The antibody Fv described here covered a patch of helices and adjoining loops on a tetratricopeptide repeat-containing protein from Bradyrhizobium yuanmingense. An arginine-rich helix ran through the patch, flanked by loops bearing prolines and aromatic residues.

Target sequence: MLSPRDPFNYNAMLGLALAYHNAGKHADAAEWADKAVRAFPPFFFVGLGQAILCYVGAGRMDDARRLMTECLRQAPQWSRSTAVPPPWVSSPQLGAELMEAFVKAGLPD

Starting design: VH: QVQLQQSGAELARPGASVKLSCKASGYTFTNEFFNWVKQRTGQGLEWIGEILVGTGDAYYNEKFKGKATLTADKSSSTAYMQLSSLTSEDSAVYFCTRHDSIGKGSGGGFVYWGQGTLVTVSA VL: QAVVTQESALTTSPGETVTLTCRSSTGAIIDNYFVNWVQEKPDHLFTGLIGGTGNRLPGVPARFSGSLIGDKAALTITGAQTEDEAIYFCALGRFLTWVFGGGTKLTVL

The two are predicted to dock like this:
Amino acid sequence: MLSPRDPFNYNAMLGLALAYHNAGKHADAAEWADKAVRAFPPFFFVGLGQAILCYVGAGRMDDARRLMTECLRQAPQWSRSTAVPPPWVSSPQLGAELMEAFVKAGLPD
Amino acid sequence: QVQLQQSGAELARPGASVKLSCKASGYTFTNEFFNWVKQRTGQGLEWIGEILVGTGDAYYNEKFKGKATLTADKSSSTAYMQLSSLTSEDSAVYFCTRHDSIGKGSGGGFVYWGQGTLVTVSA
Amino acid sequence: QAVVTQESALTTSPGETVTLTCRSSTGAIIDNYFVNWVQEKPDHLFTGLIGGTGNRLPGVPARFSGSLIGDKAALTITGAQTEDEAIYFCALGRFLTWVFGGGTKLTVL
């Protein structure tokens, strides 16, 4: 009986968040990150990276750290040396920005 | 053989504070989640909060915000819980438990439990 | 804020199969929760049984299994034994928040 959530799934919401972030519209990016996190199944790690980036870009560091803490629960060996760029990372520049955001949010060495 | 050793029983007056400890021995990992739960006599378990030892970031049940403060010492693999402004409602046995992460082969469970610390608050 | 409800007590006999359930007040339990089961024996002896909904923790006998049944989480003991007489708690985890159920006292006669 479990139906799909809605026509906006959390992947689409994360996509919008990232688009606003890349456009420098950080308040809008964080708003869409909030929606995505609310819809996000806690068991699936892959979707949290865009939200962390957007929260860091918006200066919402408590929210970024909360998400990073949950990522570390799901992937306890995750670190700067073991990180692999997600498929949605389209450039080395975005990859570097993402890693900087993860470190600010608490990704261990 | 991870073991969680909790500090001894506490007898306190209303309004005082107590600080409980939970020391992990055996294997020590930087990404460990220590949880604290409360059990009053004849009652179930209430989750108080959890702390990630490696970062010191703590997260609380809303009911216990302002009552409980969680800290950790990474070098000794020891988690702490301070209970402040004690009342008779705080009399209970308090347990620490470590929730192993999903990626460690345990499937993300409350694998290790401390023996409990009795806190008695009496006038 | 979720309320997690369990049967208050169940009685079974050695060799029987018994199923304990765990319900959330906020909706169906699906693959978006960390579902854990814990056993309490006399003198506050707690043992973790199940993590991640159906993953048996190390050292837990094979007769214990976790699953989702309908809109509930379930712990099934296949071939109950007298030493299984205990109190069983479920715990639902989502995004750095845990809620324990009230516990089910299982009697094995």
């Amino acid at each position: 009986m479990l139906s799909p959530r809605d026509p906006f799934n959390y992947n689409a919401m994360l996509g919008l968040a990232l688009a606003y972030h890349n456009a420098g519209k950080h308040a809008d990016a964080a708003e869409w990150a909030d929606k995505a996190v609310r819809a996000f199944p806690p068991f699936f790690f892959v979707g949290l990276g865009q939200a962390i980036l957007c929260y860091v870009g918006a200066g919402r560091m408590d929210d970024a750290r909360r998400l990073m803490t949950e990522c570390l629960r799901q992937a306890p060996q995750w670190s700067r040396s073991t990180a692999v760029p997600p498929p949605w990372v389209s450039s080395p520049q975005l990859g570097a920005e993402l890693m900087e955001a993860f470190v600010k949010a608490g990704l261990p060495d | 053989q991870v073991q969680l050793q909790q500090s001894g029983a506490e007898l306190a007056r209303p309004g005082a504070s107590v600080k409980l400890s939970c020391k992990a021995s055996g294997y020590t990992f930087t990404n460990e989640f220590f949880n604290w739960v409360k059990q009053r006599t004849g009652q179930g378990l209430e989750w108080i909060g959890e702390i990630l030892v490696g970062t010191g970031d703590a997260y609380y049940n809303e009911k216990f915000k302002g009552k409980a403060t969680l800290t950790a010492d990474k070098s000794s693999s020891t988690a702490y819980m301070q209970l402040s402004s004690l009342t008779s409602e705080d009399s209970a046995v308090y347990f620490c438990t470590r929730h192993d992460s999903i990626g460690k082969g345990s499937g993300g469970g409350f694998v290790y439990w401390g023996q409990g610390t009795l806190v008695t608050v009496s006038a | 804020q979720a309320v997690v409800t369990q049967e208050s007590a169940l009685t079974t006999s050695p060799g029987e199969t018994v199923t304990l359930t765990c319900r959330s007040s906020t909706g169906a339990i699906i693959d978006n929760y960390f579902v854990n089961w814990v056993q309490e024996k006399p003198d506050h002896l707690f043992t973790g049984l199940i993590g991640g909904t159906g993953n048996r923790l190390p050292g837990v006998p094979a007769r214990f299994s976790g699953s989702l049944i309908g809109d509930k989480a379930a712990l099934t003991i296949t071939g109950a034994q007298t030493e299984d007489e205990a109190i069983y708690f479920c715990a639902l985890g989502r995004f750095l928040t845990w809620v324990f159920g009230g516990g089910t006292k299982l009697t094995v006669l």

All structures and outcomes are computational, coming from predictions and not from assays. Binder residues are marked HC (heavy chain) or LC (light chain) and numbered sequentially along each chain, while unmarked residues belong to the target.

In the starting model, HC Glu50 and HC Asp57 formed salt bridges with Arg73 and Arg65. HC Phe33, HC Leu52, HC Tyr59, LC Phe95 and LC Leu96 lay along the same helix. Each variant was built from the running best and compared with it.

Predicted binding to the target after LC Tyr33His was reduced. This CDR-L1 tyrosine had only grazed Pro42 and Phe43, yet with the smaller, more polar histidine the complex could not be modelled reliably. Such light contacts did not explain the loss, and tyrosine was retained.

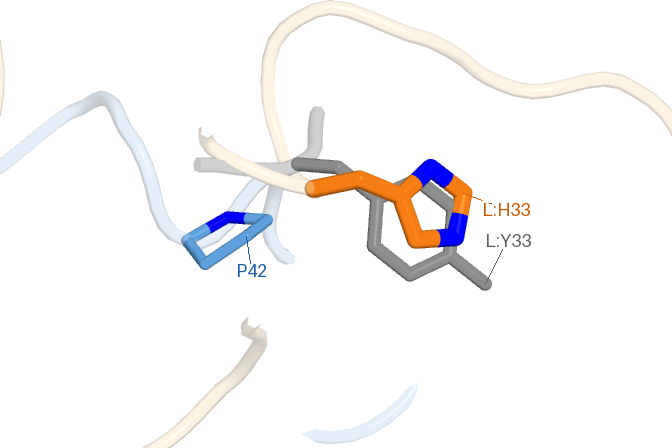
LC Tyr33His is overlaid on the earlier pose near Pro42, with the old side chain gray, the new one orange and target residues blue. Throughout, dashed lines are the polar contacts of just the one model drawn; the discussion ignores those that don't recur across predictions.

The binder was next altered by HC His99Leu, and its predicted grip stayed about as it was. In CDR-H3, leucine rested against Arg73, which histidine had only brushed. The pose shifted, and HC Asn31 reached Leu72 while LC Arg94 lost a hydrogen bond to the Arg38 backbone. These changes may have offset each other, and the substitution was not kept.

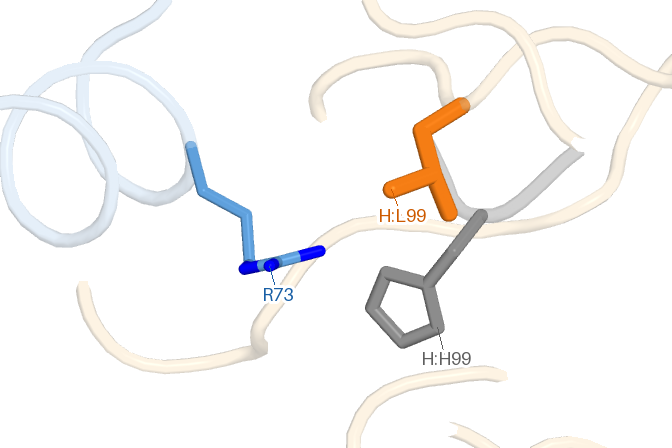
HC His99Leu is shown beside Arg73.

The variant with HC Phe33Glu and LC Phe34Arg was predicted to bind less favorably than the running best. The HC ring had lain against Thr69 and Arg73, and the LC ring against Pro42, Phe43 and Arg73. With both replaced by charges, no dependable pose emerged. Lost nonpolar packing was a plausible cause, though neither substitution could be blamed individually.

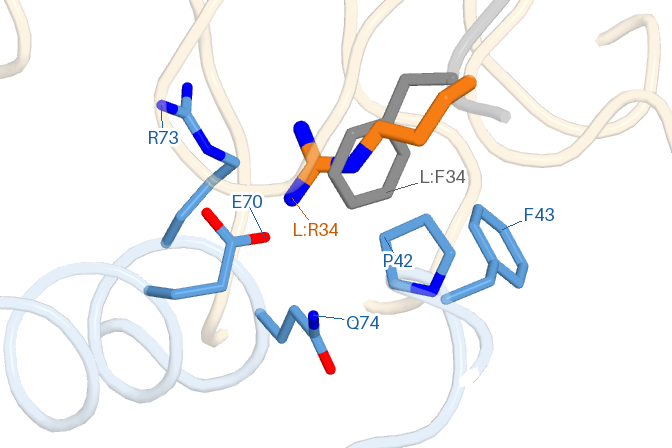
LC Phe34Arg is overlaid on the earlier pose among Pro42, Phe43, Glu70, Arg73 and Gln74.

With HC Asp57Pro and HC Gly103Pro in place, predicted binding fell, and the binder's placement became uncertain. The first removed the CDR-H2 carboxylate that paired with Arg65, while the second replaced a CDR-H3 glycine with no steady target contact. Proline restricts the backbone, so either loop might also have been distorted.

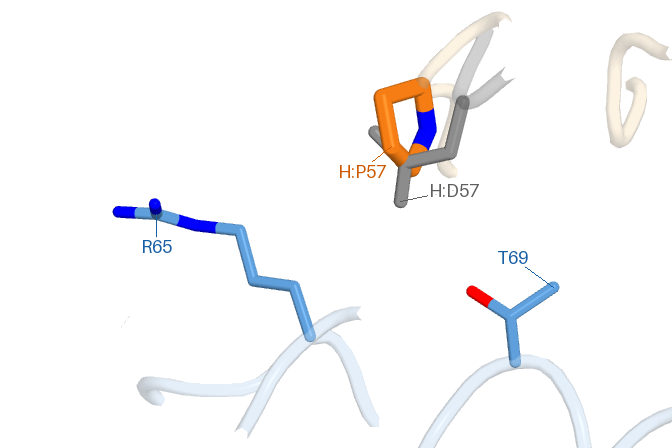
HC Asp57Pro is shown near Arg65 and Thr69.

Pairing HC Asn31Val with HC Glu50Gln was computed to be unfavorable and gave no trustworthy pose. HC Asn31, in CDR-H1, had touched Pro76 and hydrogen-bonded to its backbone, which a valine side chain cannot do. Glutamine lacked the charge that HC Glu50 had offered Arg73. Either loss could have mattered.

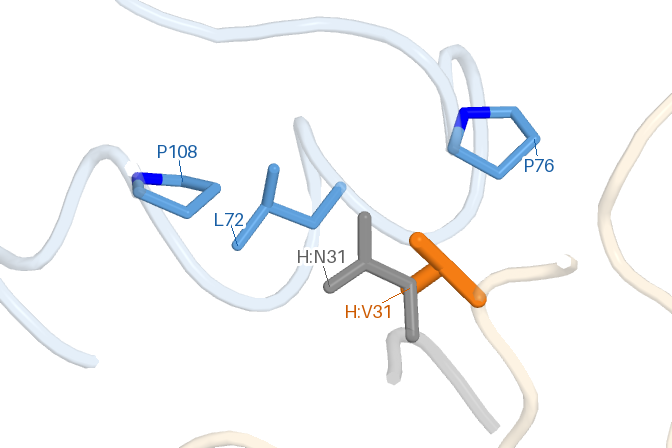
HC Asn31Val is overlaid on the earlier pose near Leu72, Pro76 and Pro108.

For LC Arg94Tyr with LC Phe95Ile, the prediction was that binding went down. In CDR-L3, the arginine had hydrogen-bonded to the backbone of Arg38 and Phe40. The phenylalanine had contacted Val37, Leu67 and Glu70, with a backbone hydrogen bond to Arg66. The variant could not be placed with confidence, and the starting design remained the running best.

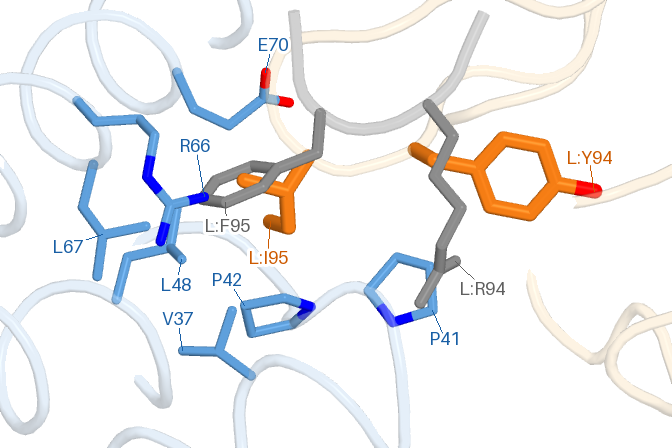
LC Arg94Tyr and LC Phe95Ile are shown with Val37, Pro41, Pro42, Leu48, Arg66, Leu67 and Glu70.

After HC Ser106Gly and LC Phe34Met, predicted binding improved. The CDR-H3 glycine lightly touched Phe43, where serine had made no steady contact. Methionine kept the ring's contact with Arg73, though not those with Pro42 and Phe43 in this model. Elsewhere, HC Phe29 met Pro76 and HC Thr30 hydrogen-bonded to Gln77. Added flexibility may have let the loops settle better, but the credit could not be divided. Both substitutions were carried forward.

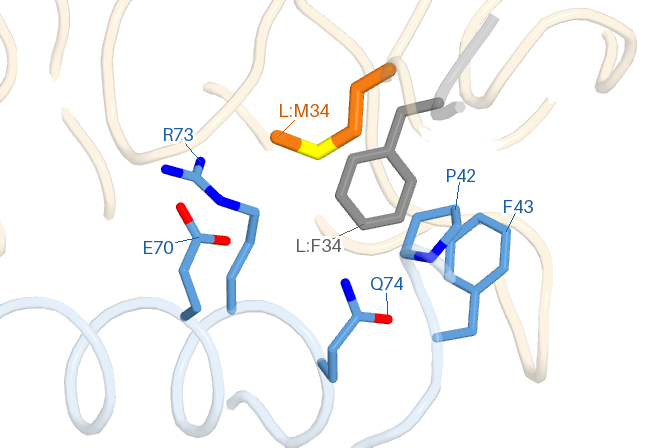
LC Phe34Met is shown among Pro42, Phe43, Glu70, Arg73 and Gln74.

The binder then received LC Phe95Ile alone, and its modelled grip tightened. In the running best, the ring had been resting only on Val37. Isoleucine nestled against Arg66, Leu67 and Glu70 and restored the backbone hydrogen bond to Arg66, although CDR-H1 lost some contacts with Pro76 and Gln77. A compact, branched side chain seemed to fit this helix better, and it was kept. This cast suspicion on LC Arg94Tyr in the earlier pair, though the background had since changed.

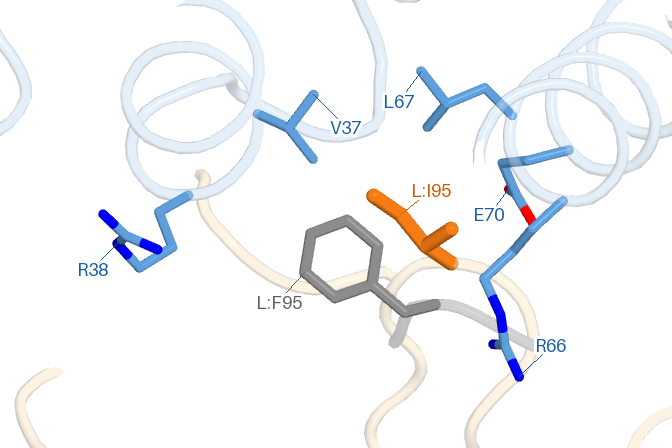
LC Phe95Ile is shown with Val37, Arg38, Arg66, Leu67 and Glu70.

The LC Met34Lys variant was predicted to bind less favorably than the running best. Methionine, by now modelled against Pro42 and Phe43, gave way to a lysine that kept only the Pro42 contact. Lysine gained a salt bridge with Glu70 but brought its positive charge close to Arg73. LC Arg94 also lost hydrogen bonds to the backbone of Val37 and Phe40, and HC Phe33 lost touch with Leu72. Repulsion and poorer packing probably outweighed the new bridge, so methionine stayed.

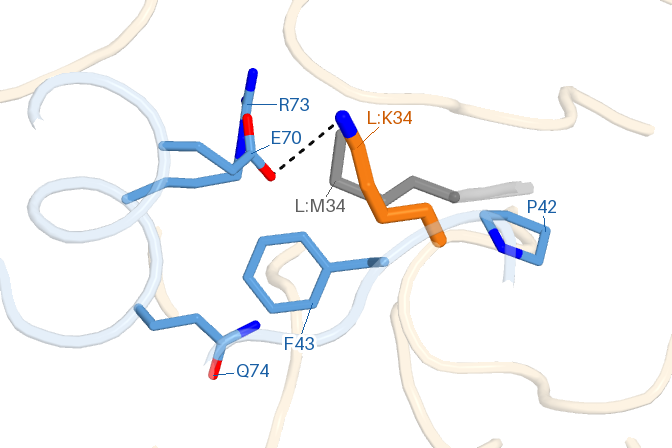
LC Met34Lys is shown among Pro42, Phe43, Glu70, Arg73 and Gln74.

With HC Asn31Val and LC Met34Phe in place, computed binding fell sharply, leaving no reliable pose. Valine again removed the side chain that hydrogen-bonded to Pro76, and the original ring replaced the methionine beside Pro42 and Phe43. Both variants containing this valine had fared badly, but it was never tested alone.

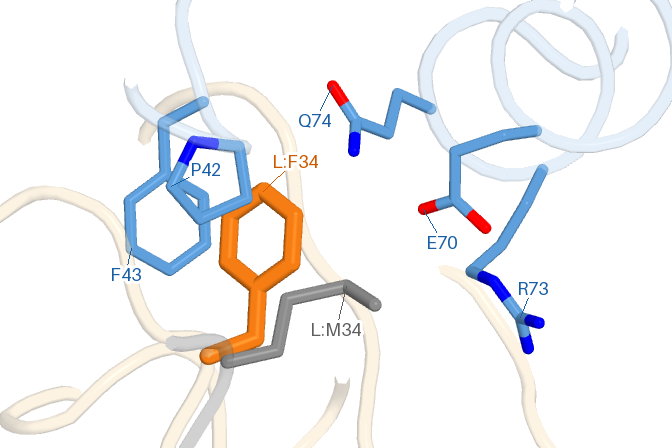
LC Met34Phe is overlaid on the earlier pose among Pro42, Phe43, Glu70, Arg73 and Gln74.

HC Ser101Pro had a favorable predicted effect and joined the running best. Serine and proline both sat against Pro76, so no new contact explained the gain. Proline may have stiffened CDR-H3 in a useful shape or offered a better nonpolar surface.

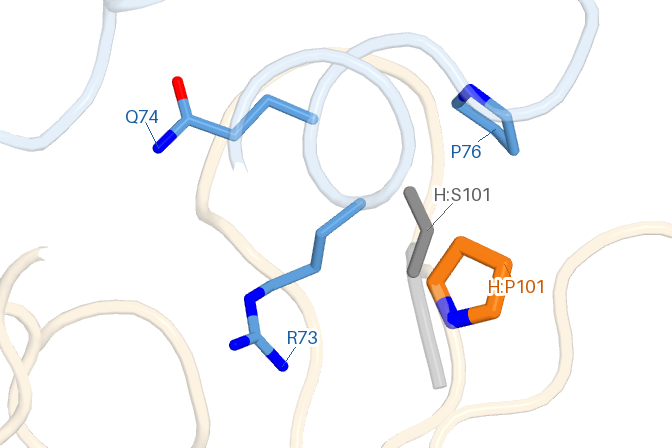
HC Ser101Pro is shown near Arg73, Gln74 and Pro76.

For HC Thr30Lys with LC Thr97Ser, modelled binding was up. HC Thr30 had by then no steady contact, whereas the longer lysine hydrogen-bonded to the backbone of Asp109 at the target's C-terminus. In CDR-L3, serine gave up threonine's hydrogen bond to Arg66 and only skimmed that residue. The lysine's reach was the more visible advantage, but neither substitution was isolated, and both were kept.

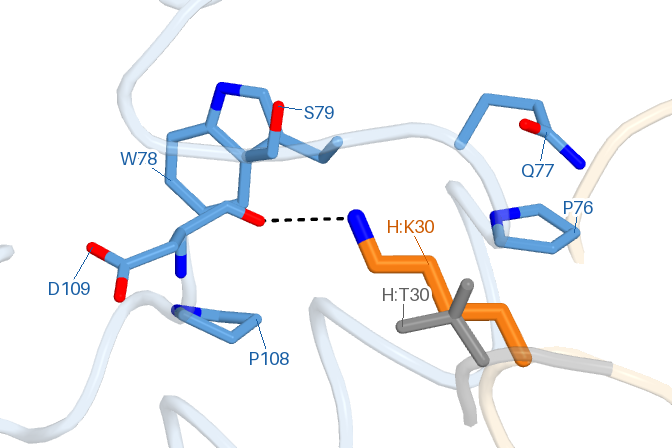
HC Thr30Lys is shown with Pro76, Gln77, Trp78, Ser79, Pro108 and Asp109.

Predicted binding after HC Asp57Asn and LC Ile95Phe was greatly reduced. Neutral asparagine lost the salt bridge and merely brushed Arg65 and Thr69. Phenylalanine returned to Val37, giving up isoleucine's contacts with Arg66, Leu67 and Glu70. LC Asn32 also lost its hydrogen bond to Arg5. Added CDR-H1 contacts apparently could not compensate for a weaker hold on the helix, and the pair was dropped.

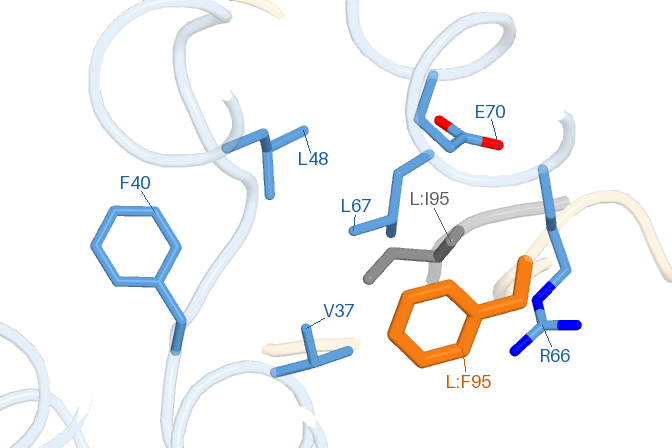
LC Ile95Phe is shown with Val37, Phe40, Leu48, Arg66, Leu67 and Glu70.

LC Ile95Gly loosened the binder's computed grip substantially. Glycine retained only a faint contact with Glu70, losing isoleucine's packing and backbone hydrogen bond. The pose shifted, bringing CDR-H1 against Pro76 and Gln77 while LC hydrogen bonds to Arg5 and Val37 disappeared. The site seemed to need enough bulk to fill it, so isoleucine stayed.

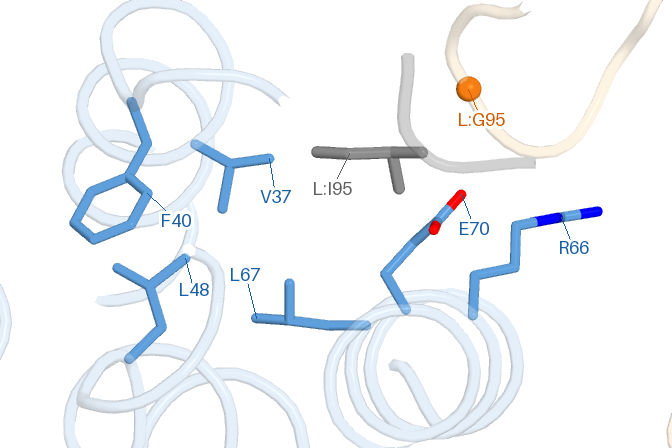
LC Ile95Gly is shown with Val37, Phe40, Leu48, Arg66, Leu67 and Glu70.

The HC Thr55Ile variant was computed to bind less favorably than the running best. This CDR-H2 threonine had grazed Arg65, and isoleucine added only glancing contacts with Leu72 and the target's Gly106. The contacts offered no clear reason for the decline, and threonine was retained.

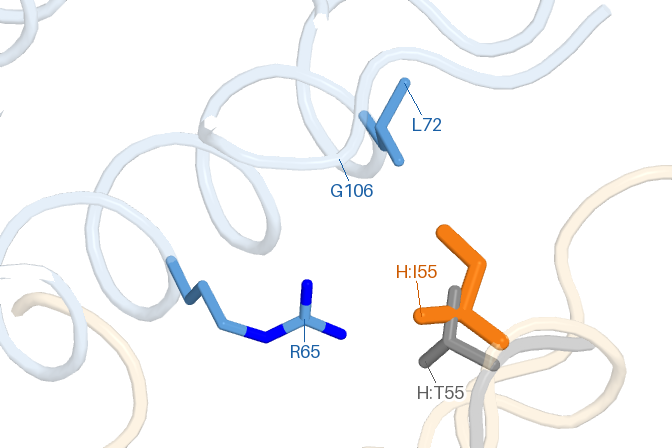
HC Thr55Ile is shown near the target's Arg65, Leu72 and Gly106.

The best design overall carried HC Thr30Lys, HC Ser101Pro, HC Ser106Gly, LC Phe34Met, LC Phe95Ile and LC Thr97Ser. It was predicted to bind far better than the starting design, with a confidently modelled interface.

Final design: VH: QVQLQQSGAELARPGASVKLSCKASGYTFKNEFFNWVKQRTGQGLEWIGEILVGTGDAYYNEKFKGKATLTADKSSSTAYMQLSSLTSEDSAVYFCTRHDPIGKGGGGGFVYWGQGTLVTVSA VL: QAVVTQESALTTSPGETVTLTCRSSTGAIIDNYMVNWVQEKPDHLFTGLIGGTGNRLPGVPARFSGSLIGDKAALTITGAQTEDEAIYFCALGRILSWVFGGGTKLTVL

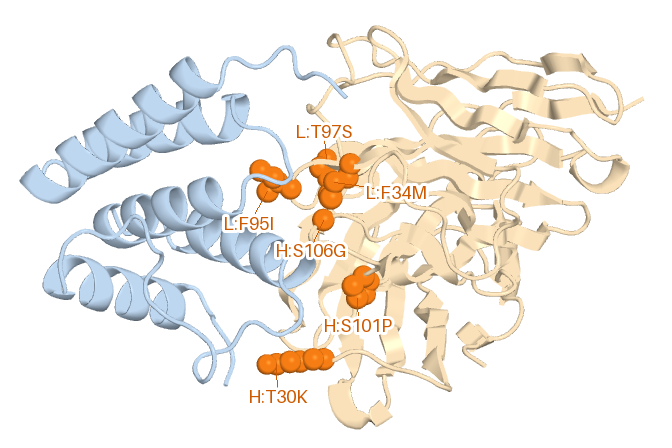
The final complex is shown with the target pale blue, the binder pale orange and the side chains that differ from the start as orange spheres.

Taken together, the predictions favored a binder that met the target's central helix with both acidic and hydrophobic side chains. HC Glu50 and HC Asp57 paired with Arg73 and Arg65, while HC Phe33, HC Leu52, HC Tyr59 and LC Leu96 surrounded Thr69. The clearest preference was at LC position 95, where isoleucine outperformed both phenylalanine and glycine. Around the helix, the models favored neutral, flexible LC Met34 beside Phe43 and HC Pro101 against Pro76. They also retained LC Tyr33, HC Thr55 and hydrogen bonds to the target's backbone from HC Lys30, HC Asn31 and LC Arg94. They argued against a positive charge near Arg73, an unfilled site beside Leu67 and, on the weaker evidence of paired substitutions, removing either carboxylate or the side chains of HC Asn31 and LC Arg94.